# Reshaping a minibinder against a GST N-terminal domain

The surface this binder covered was mostly helical, with oily side chains lying beside positively charged ones and a few loops around the rim. It belonged to a GST N-terminal domain-containing protein from Gammaproteobacteria. The binder, a 64-residue miniprotein, reached it with two helices.

Target sequence: MLKEIISMFSEKFSKNDDNSETFIKDHYLYHYSSCPFCFRVSIGMKKLGINMEKRNIHEGTEYYNELKNGGGNTMVPCLRIDNNGESKWLYESADIMRYLENNFASND

Starting binder: QNELSSSAIALIAAILAPIYKEMYNYVKRRVKNGGGNEEELRRKAERELFDIAKDLIDLLRKQQ

Folding the sequences together gives this model.
């Protein structure tokens, strides 16, 4: 049920011509497809007009292991922020959204 | 005009209902597993749901 709803949202708001979104490098969103709190973050990013690489921890083992070994916690959503060889791992959808809003929201 | 159509409102409701159910299932699992206070977890989930609703409304208004 929820996975199907997320797919409907992705199709509705996924446009080839809507590439006006700003791609944020060195940020990686760890998630899985039926995660409601991950969906919260996806919607927030769409509203902010940003996008980033997403790493589905249920597709293979590579991203799950990155999250476990690097972040120390396998819960999602988790935002990995890379800066000059160091990684910060931000958990909790509300905290992720606060970070994104503070750093990527339009300013007057 | 920034008002939402009936079909946009229906779409929002169709998205929110199953998300609400999944968030409540998450809360029940966390409380059953000793992961925190039920009322606090429910309030967190409800705030997340309201934030989802707000963002969906904003997105659909921009498409008009």
């Amino acid at each position: 049920m929820l996975k199907e709803i997320i797919s409907m949202f992705s199709e509705k708001f996924s446009k080839n011509d809507d590439n006006s979104e700003t791609f944020i490098k060195d940020h990686y969103l760890y998630h899985y497809s039926s995660c409601p709190f991950c969906f919260r973050v996806s919607i927030g990013m769409k509203k902010l007009g940003i996008n980033m690489e997403k790493r589905n921890i249920h597709e293979g083992t590579e991203y799950y292991n990155e999250l476990k070994n690097g972040g120390g916690n396998t819960m999602v959503p988790c935002l990995r922020i890379d800066n000059n060889g160091e990684s910060k791992w931000l958990y909790e959808s509300a905290d992720i959204m606060r970070y994104l809003e503070n750093n990527f929201a339009s300013n007057d | 005009q920034n008002e939402l159509s009936s079909s946009a409102i229906a779409l929002i409701a169709a998205i929110l209902a199953p998300i609400y159910k999944e968030m409540y299932n998450y809360v029940k699992r966390r409380v059953k597993n000793g992961g925190g206070n039920e009322e606090e977890l429910r309030r967190k989930a409800e705030r997340e749901l309201f934030d989802i609703a707000k963002d969906l409304i904003d997105l659909l208004r921009k498409q008009q």

Every structure and binding outcome here was a computed prediction, and none was measured. Each design made one or more swaps in the parent sequence, meaning the best binder up to that point, and was compared with it.

## Design 1: position 48

After swapping Glu48 to Asp, the binder was predicted to bind much more tightly. On helix 2, glutamate had touched the target's Phe37, formed a salt bridge with Arg40, and hydrogen-bonded to Ser93 and the Ala94 backbone. Aspartate kept the Ser93 bond and rested against Phe37 and Arg40, without the bridge.

Meanwhile, the binder's Ala45 and Ile52 reached the target's Phe37 and Phe39, respectively. The shorter side chain may have let the helix settle more snugly. This became the parent sequence.

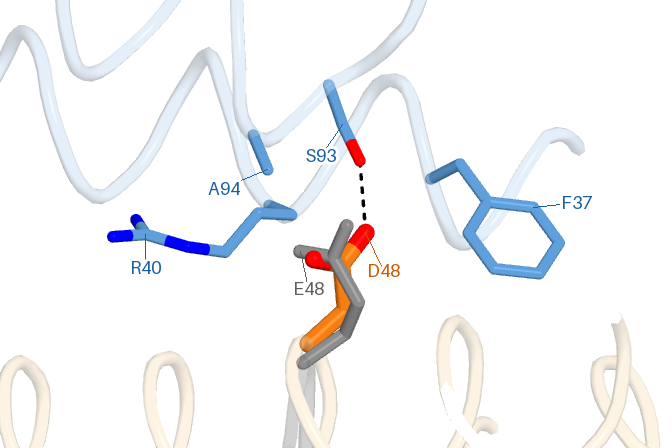
Glu48 to Asp, with the old side chain in gray, the new in orange, and the target's Phe37, Arg40, Ser93 and Ala94 in blue. Only one of the repeated predictions is pictured each time, with dashes for its possible hydrogen bonds; the text goes by what most predictions agree on, which may be fewer bonds.

## Design 2: positions 15, 44, 47 and 51

Ile15 to Met, Lys44 to Arg, Arg47 to Val and Asp51 to Pro made for a far worse predicted binder. Met15 lost the target's Phe39, Val47 lost a faint touch on Ala94, and Arg44 preserved the salt bridge to Glu92. Pro51 only grazed the target's Arg40, which aspartate had bridged. Proline disrupts helices, making it a plausible but unproven culprit. The parent sequence stayed.

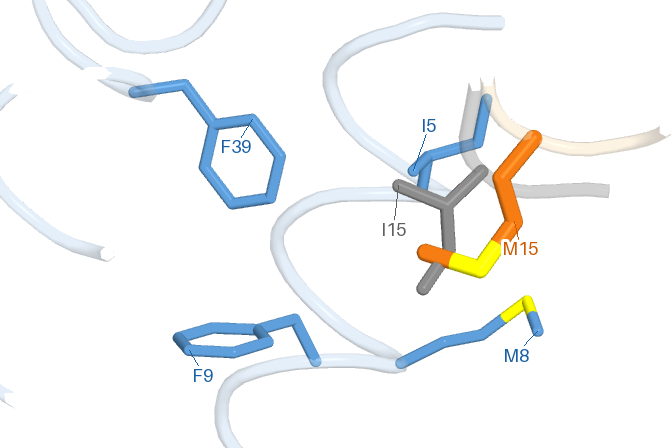
Ile15 to Met beside the target's Ile5, Met8, Phe9 and Phe39.

## Design 3: positions 22, 23 and 51

With Glu22 to Arg, Met23 to Phe and Asp51 to Ser, predicted affinity improved over the parent sequence. On helix 1, Arg22 added the target's Ser34 to its contacts with Leu2 and Pro36. Phe23 met Pro36 and Phe37 as methionine had, but its flat ring may have suited those cyclic side chains better. Ser51 stayed against the target's Arg40 without a salt bridge. All three swaps were carried forward, their individual effects unknown.

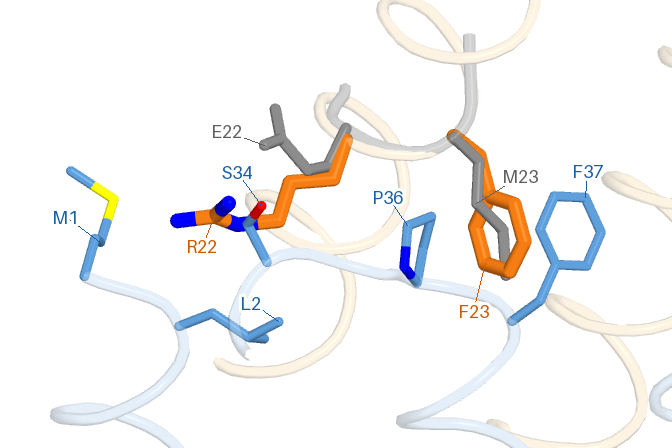
Glu22 to Arg and Met23 to Phe near the target's Leu2, Ser34, Pro36 and Phe37.

## Design 4: positions 48, 56 and 63

For the variant with Asp48 to Glu, Leu56 to Gly and Gln63 to Glu, predicted affinity fell sharply. The complex could not be modeled reliably, leaving only the old contacts as clues. The swaps undid the gain at position 48, removed a leucine from the target's Phe9 and put a charge where glutamine had met Phe13 and Asn16. None was kept.

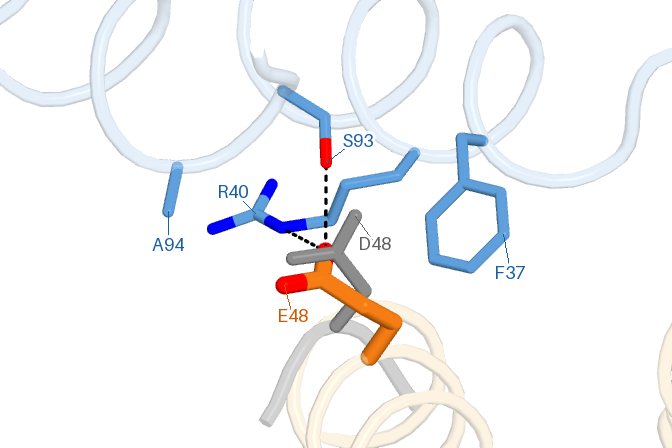
Asp48 to Glu with the target's Phe37, Arg40, Ser93 and Ala94.

## Design 5: position 44

After Lys44 to Phe, the binder was expected to bind far more loosely. Lysine had lain along the target's Phe37 and paired its charged tip with Glu92. Phenylalanine could form no salt bridge and only brushed Phe37, while the binder's Arg47 lost a hydrogen bond to the target's Ser93. This lone swap suggested that a flexible, positive side chain suited the spot. Lysine stayed.

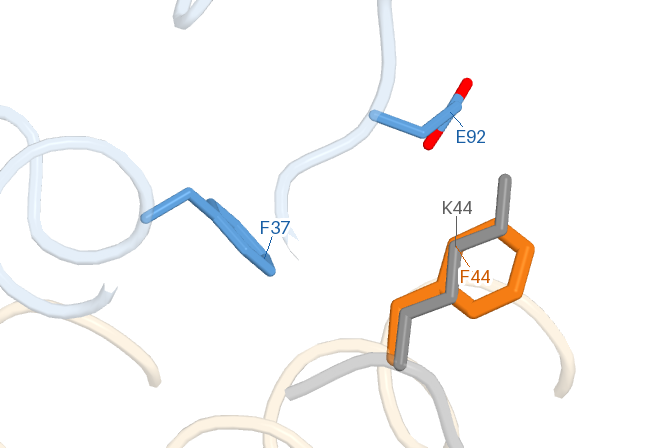
Lys44 to Phe beside the target's Phe37 and Glu92.

## Design 6: positions 18, 23 and 54

Pro18 to His, Phe23 to Leu and Lys54 to Asn produced a much worse binder in the model. His18 traded the target's Ile5 for Leu2 and Ile6, and Leu23 still met Pro36 and Phe37. Asn54 removed a positive charge near the target's Lys47, but any relief was apparently outweighed. Replacing the proline or the aromatic ring may have altered how helix 1 sat. The swaps were dropped.

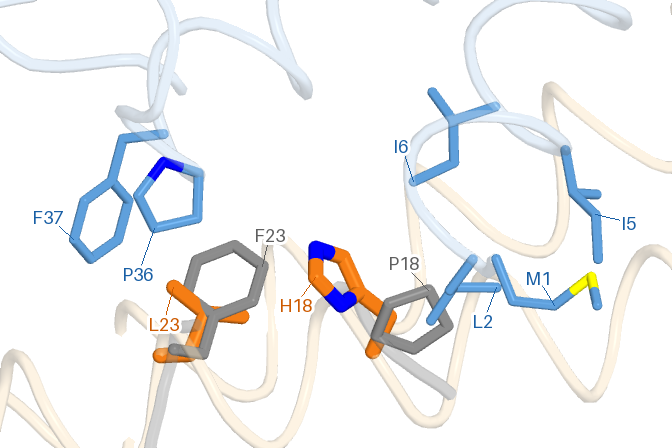
Pro18 to His and Phe23 to Leu near the target's Leu2, Ile5, Ile6, Pro36 and Phe37.

## Design 7: positions 19, 54, 59 and 63

With Ile19 to Val, Lys54 to Arg, Leu59 to Ile and Gln63 to Met, computed affinity improved. Val19 kept the target's Phe39 but lost Leu2, and Ile59 kept Phe9, Lys46 and Lys47 but lost Phe13. Met63 offered Phe13 an oilier partner, which may have helped, as may new contacts from the binder's Leu11 to Phe9 and Leu56 to Ile43.

Arg54 sat near the target's positive Arg40 and Lys47, so its contacts did not explain the gain. All four swaps entered the parent sequence.

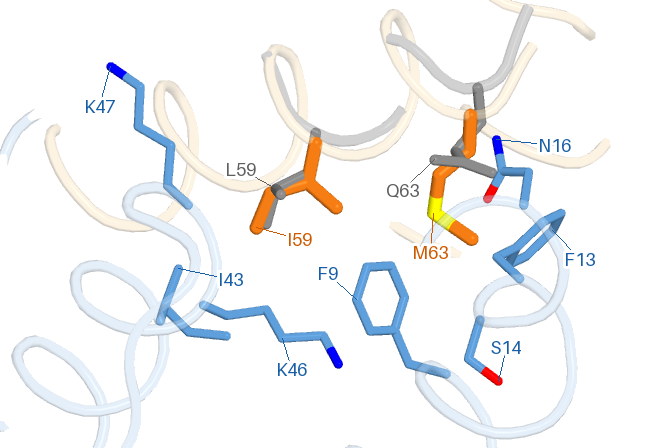
Leu59 to Ile and Gln63 to Met near the target's Phe9, Phe13, Asn16, Lys46 and Lys47.

## Design 8: positions 23, 45, 55 and 63

Combining Phe23 to Ile, Ala45 to Leu, Asp55 to Trp and Met63 to Leu sent predicted affinity steeply down. No trustworthy binding arrangement emerged. Asp55 had bridged the target's Arg40 and Lys47, which bulky, neutral tryptophan could not do. That was a likely cost, though the other swaps may have contributed. The parent sequence stood.

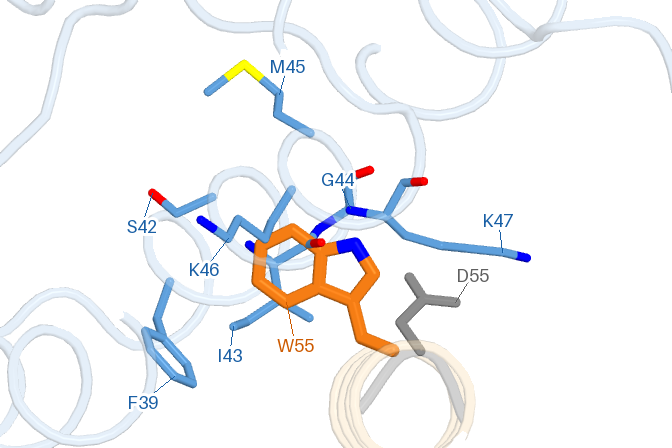
Asp55 to Trp, laid onto the earlier design's pose, near the target's Phe39, Ile43, Lys46 and Lys47.

## Design 9: positions 11, 22, 23 and 29

After Leu11 to Gln, Arg22 to Phe, Phe23 to Met and Arg29 to Leu, the binder was predicted to bind more loosely. Polar Gln11 left the target's Phe9 and Phe13 for Lys12, plausibly weakening the oily seam. Phe22 exchanged the target's Ser34 for Met1 and Leu2, while Met23 retained Pro36 and Phe37. Position 29 stayed off the interface. Nothing carried forward.

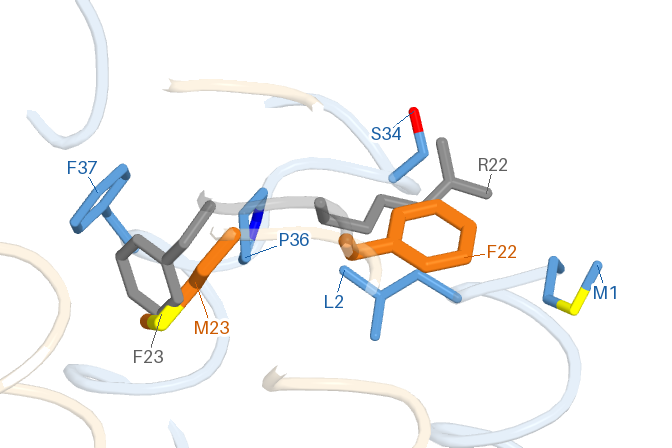
Arg22 to Phe and Phe23 to Met with the target's Met1, Leu2, Ser34, Pro36 and Phe37.

## Design 10: positions 14, 26 and 48

Ala14 to Ile, Tyr26 to Trp and Asp48 to Pro made for a worse predicted binder. Position 14 still only skimmed the target's Ile5, and position 26 still met Phe37. Pro48 stayed against Phe37 and Arg40 but lost the Ser93 hydrogen bond, which, along with strain in the helix, could explain the decline. The parent sequence was retained.

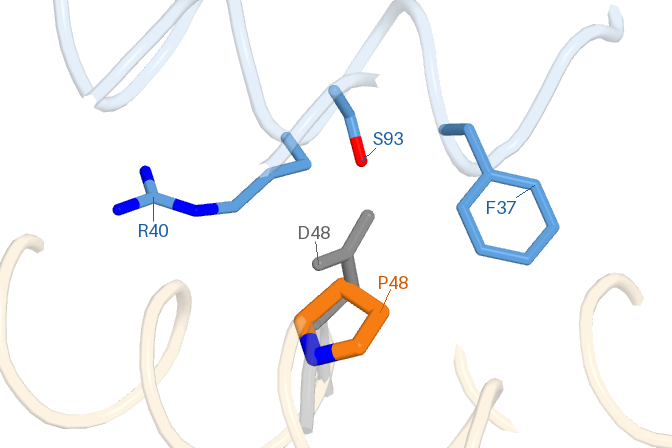
Asp48 to Pro beside the target's Phe37, Arg40 and Ser93.

## Design 11: positions 22, 44, 52 and 59

With Arg22 to Gln, Lys44 to His, Ile52 to Phe and Ile59 to Asp, modeled affinity was greatly diminished. The binder's placement was too uncertain to read new contacts. The swaps removed the lysine paired with the target's Glu92, added bulk by Phe39 and Arg40, and introduced a charge where isoleucine had touched Phe9. Any of these could have hurt, and the design was set aside.

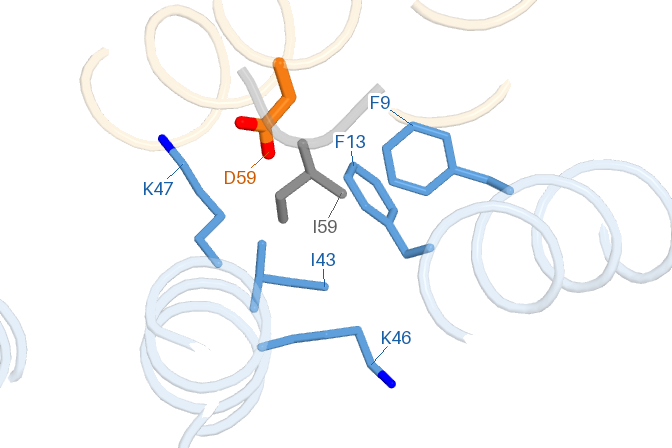
Ile59 to Asp with the target's Phe9, Phe13, Ile43, Lys46 and Lys47.

## Design 12: positions 15, 44, 55 and 63

For the variant with Ile15 to Leu, Lys44 to Arg, Asp55 to Ala and Met63 to Phe, predicted affinity dropped a long way. Leu15 lost the target's Phe39, as methionine had earlier, and Phe63 kept Phe13 and Asn16. Arg44 missed the target's Glu92 this time, and Ala55 touched Ile43 instead of bridging Arg40 and Lys47. The lost charge pairing was a likely contributor. These swaps went no further.

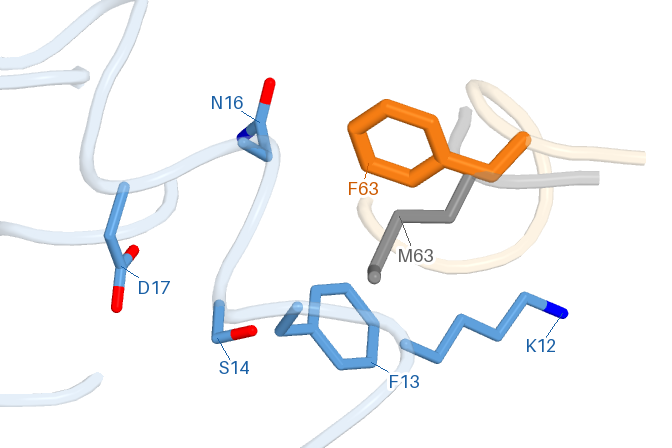
Met63 to Phe near the target's Lys12, Phe13 and Asn16.

## Design 13: position 11

After Leu11 to Ile, the binder was expected to bind about as before. The helix 1 side chain kept the target's Phe9 and exchanged Phe13 for Ile5. Trading one oily neighbor for another seemed to cost little, suggesting some freedom of shape here. Leucine remained in the parent sequence.

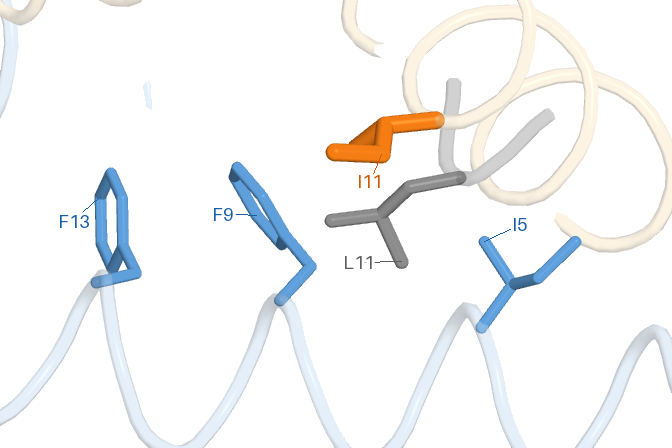
Leu11 to Ile among the target's Ile5, Phe9 and Phe13.

## Design 14: positions 22, 30 and 52

Arg22 to Thr, Arg30 to Ile and Ile52 to Asp yielded a far poorer binder in the prediction, with no dependable model of the complex. Arg22 had reached the target's Ser34 and Pro36, whereas Arg30 had only grazed Met75. Ile52 had rested against the target's Phe39 and Arg40, and burying a charge there may have been costly despite the nearby arginine. The parent sequence was unchanged.

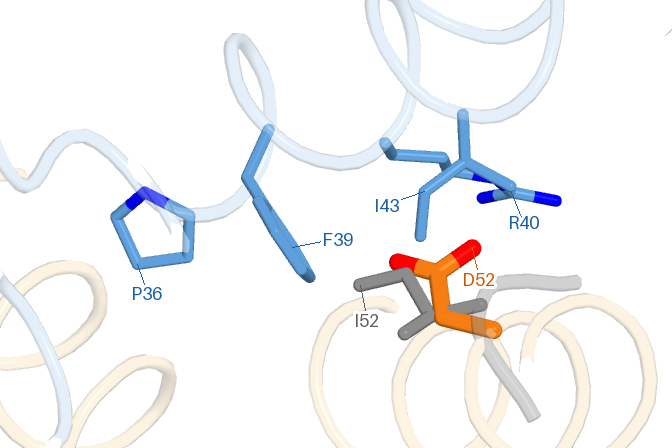
Ile52 to Asp with the target's Pro36, Phe39, Arg40 and Ile43.

## Design 15: positions 45, 48 and 56

With Ala45 to Gly, Asp48 to Val and Leu56 to Phe, predicted affinity was much reduced. Gly45 lost a light touch on the target's Phe37, and Val48 could not hydrogen-bond to Ser93. Phe56 merely skimmed the target's Phe13 and Ile43, whereas leucine had fitted against Phe9 and Ile43. Both polar and oily contacts suffered, so the cause was unclear. None was adopted.

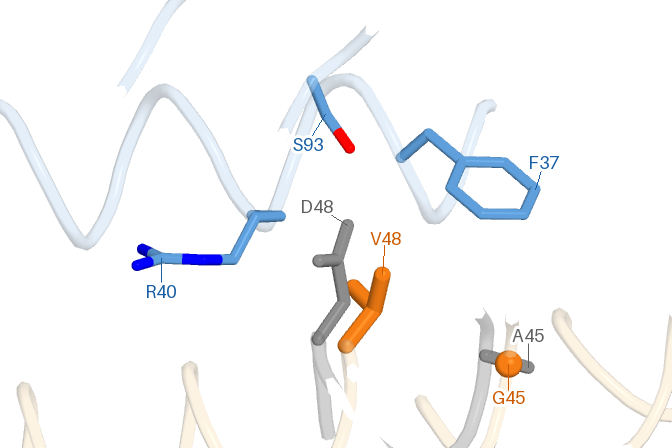
Asp48 to Val and Ala45 to Gly beside the target's Phe37, Arg40 and Ser93.

## Design 16: positions 23, 45 and 47

For the variant with Phe23 to Met, Ala45 to Phe and Arg47 to Leu, computed affinity fell heavily. Met23 still met the target's Pro36 and Phe37, and Phe45 only brushed Phe37 despite its size. Leu47 lost a faint contact with the target's Ala94, and the binder's Lys44 slipped off Phe37. These modest changes did not fully explain so large a drop. The swaps were discarded.

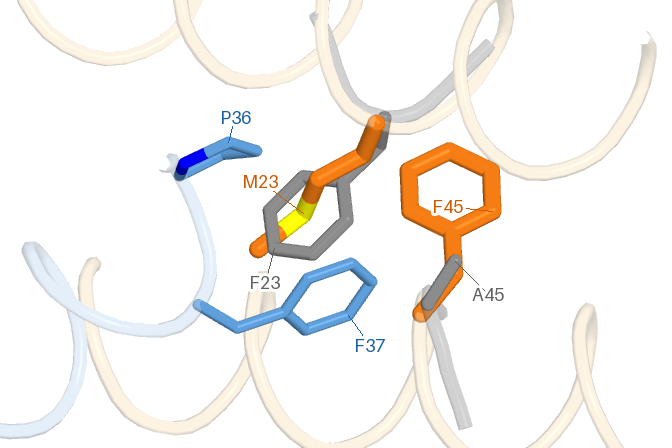
Phe23 to Met and Ala45 to Phe with the target's Pro36 and Phe37.

## What this target wanted

The best binder was design 7, which also carried the swaps from designs 1 and 3. It had a confidently modeled interface and was predicted to bind far better than the start.

Final binder: QNELSSSAIALIAAILAPVYKRFYNYVKRRVKNGGGNEEELRRKAERDLFSIARDLIDILRKMQ

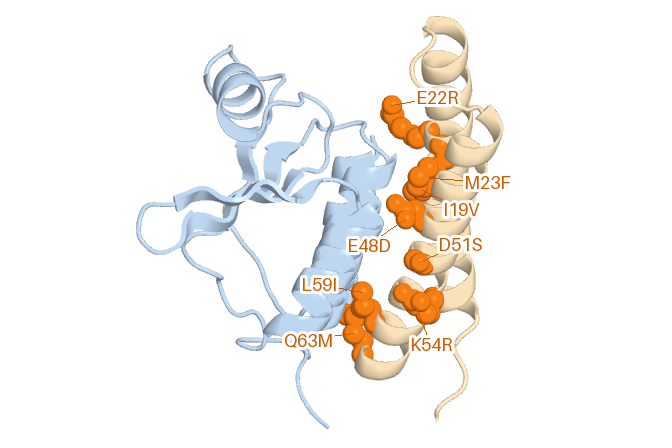
The final complex, with the target in pale blue, the binder in pale orange and side chains that differ from the start as orange spheres.

The predictions favored an oily seam flanked by polar partners. The binder's Leu11, Ile15, Val19, Ile52, Leu56, Ile59, Leu60 and Met63 covered the target's Ile5, Phe9, Phe13, Phe39 and Ile43, with isoleucine serving about equally at position 11. Around the target's Pro36 and Phe37, the favored design placed the long Arg22 and the aromatic Phe23 and Tyr26.

Single swaps gave the clearest preferences: aspartate over glutamate at binder position 48, by the target's Ser93, and lysine over phenylalanine at 44, opposite Glu92. The binder's acidic Asp55 and Asp58 complemented the target's basic patch at Arg40 and Lys47, though a salt bridge from position 51 appeared dispensable.

The predictions argued against charged or polar residues in the seam, proline or glycine within helix 2, extra bulk at position 45, and removing Phe23 or Asp55. Those warnings were less certain, since each came from designs that changed several residues together.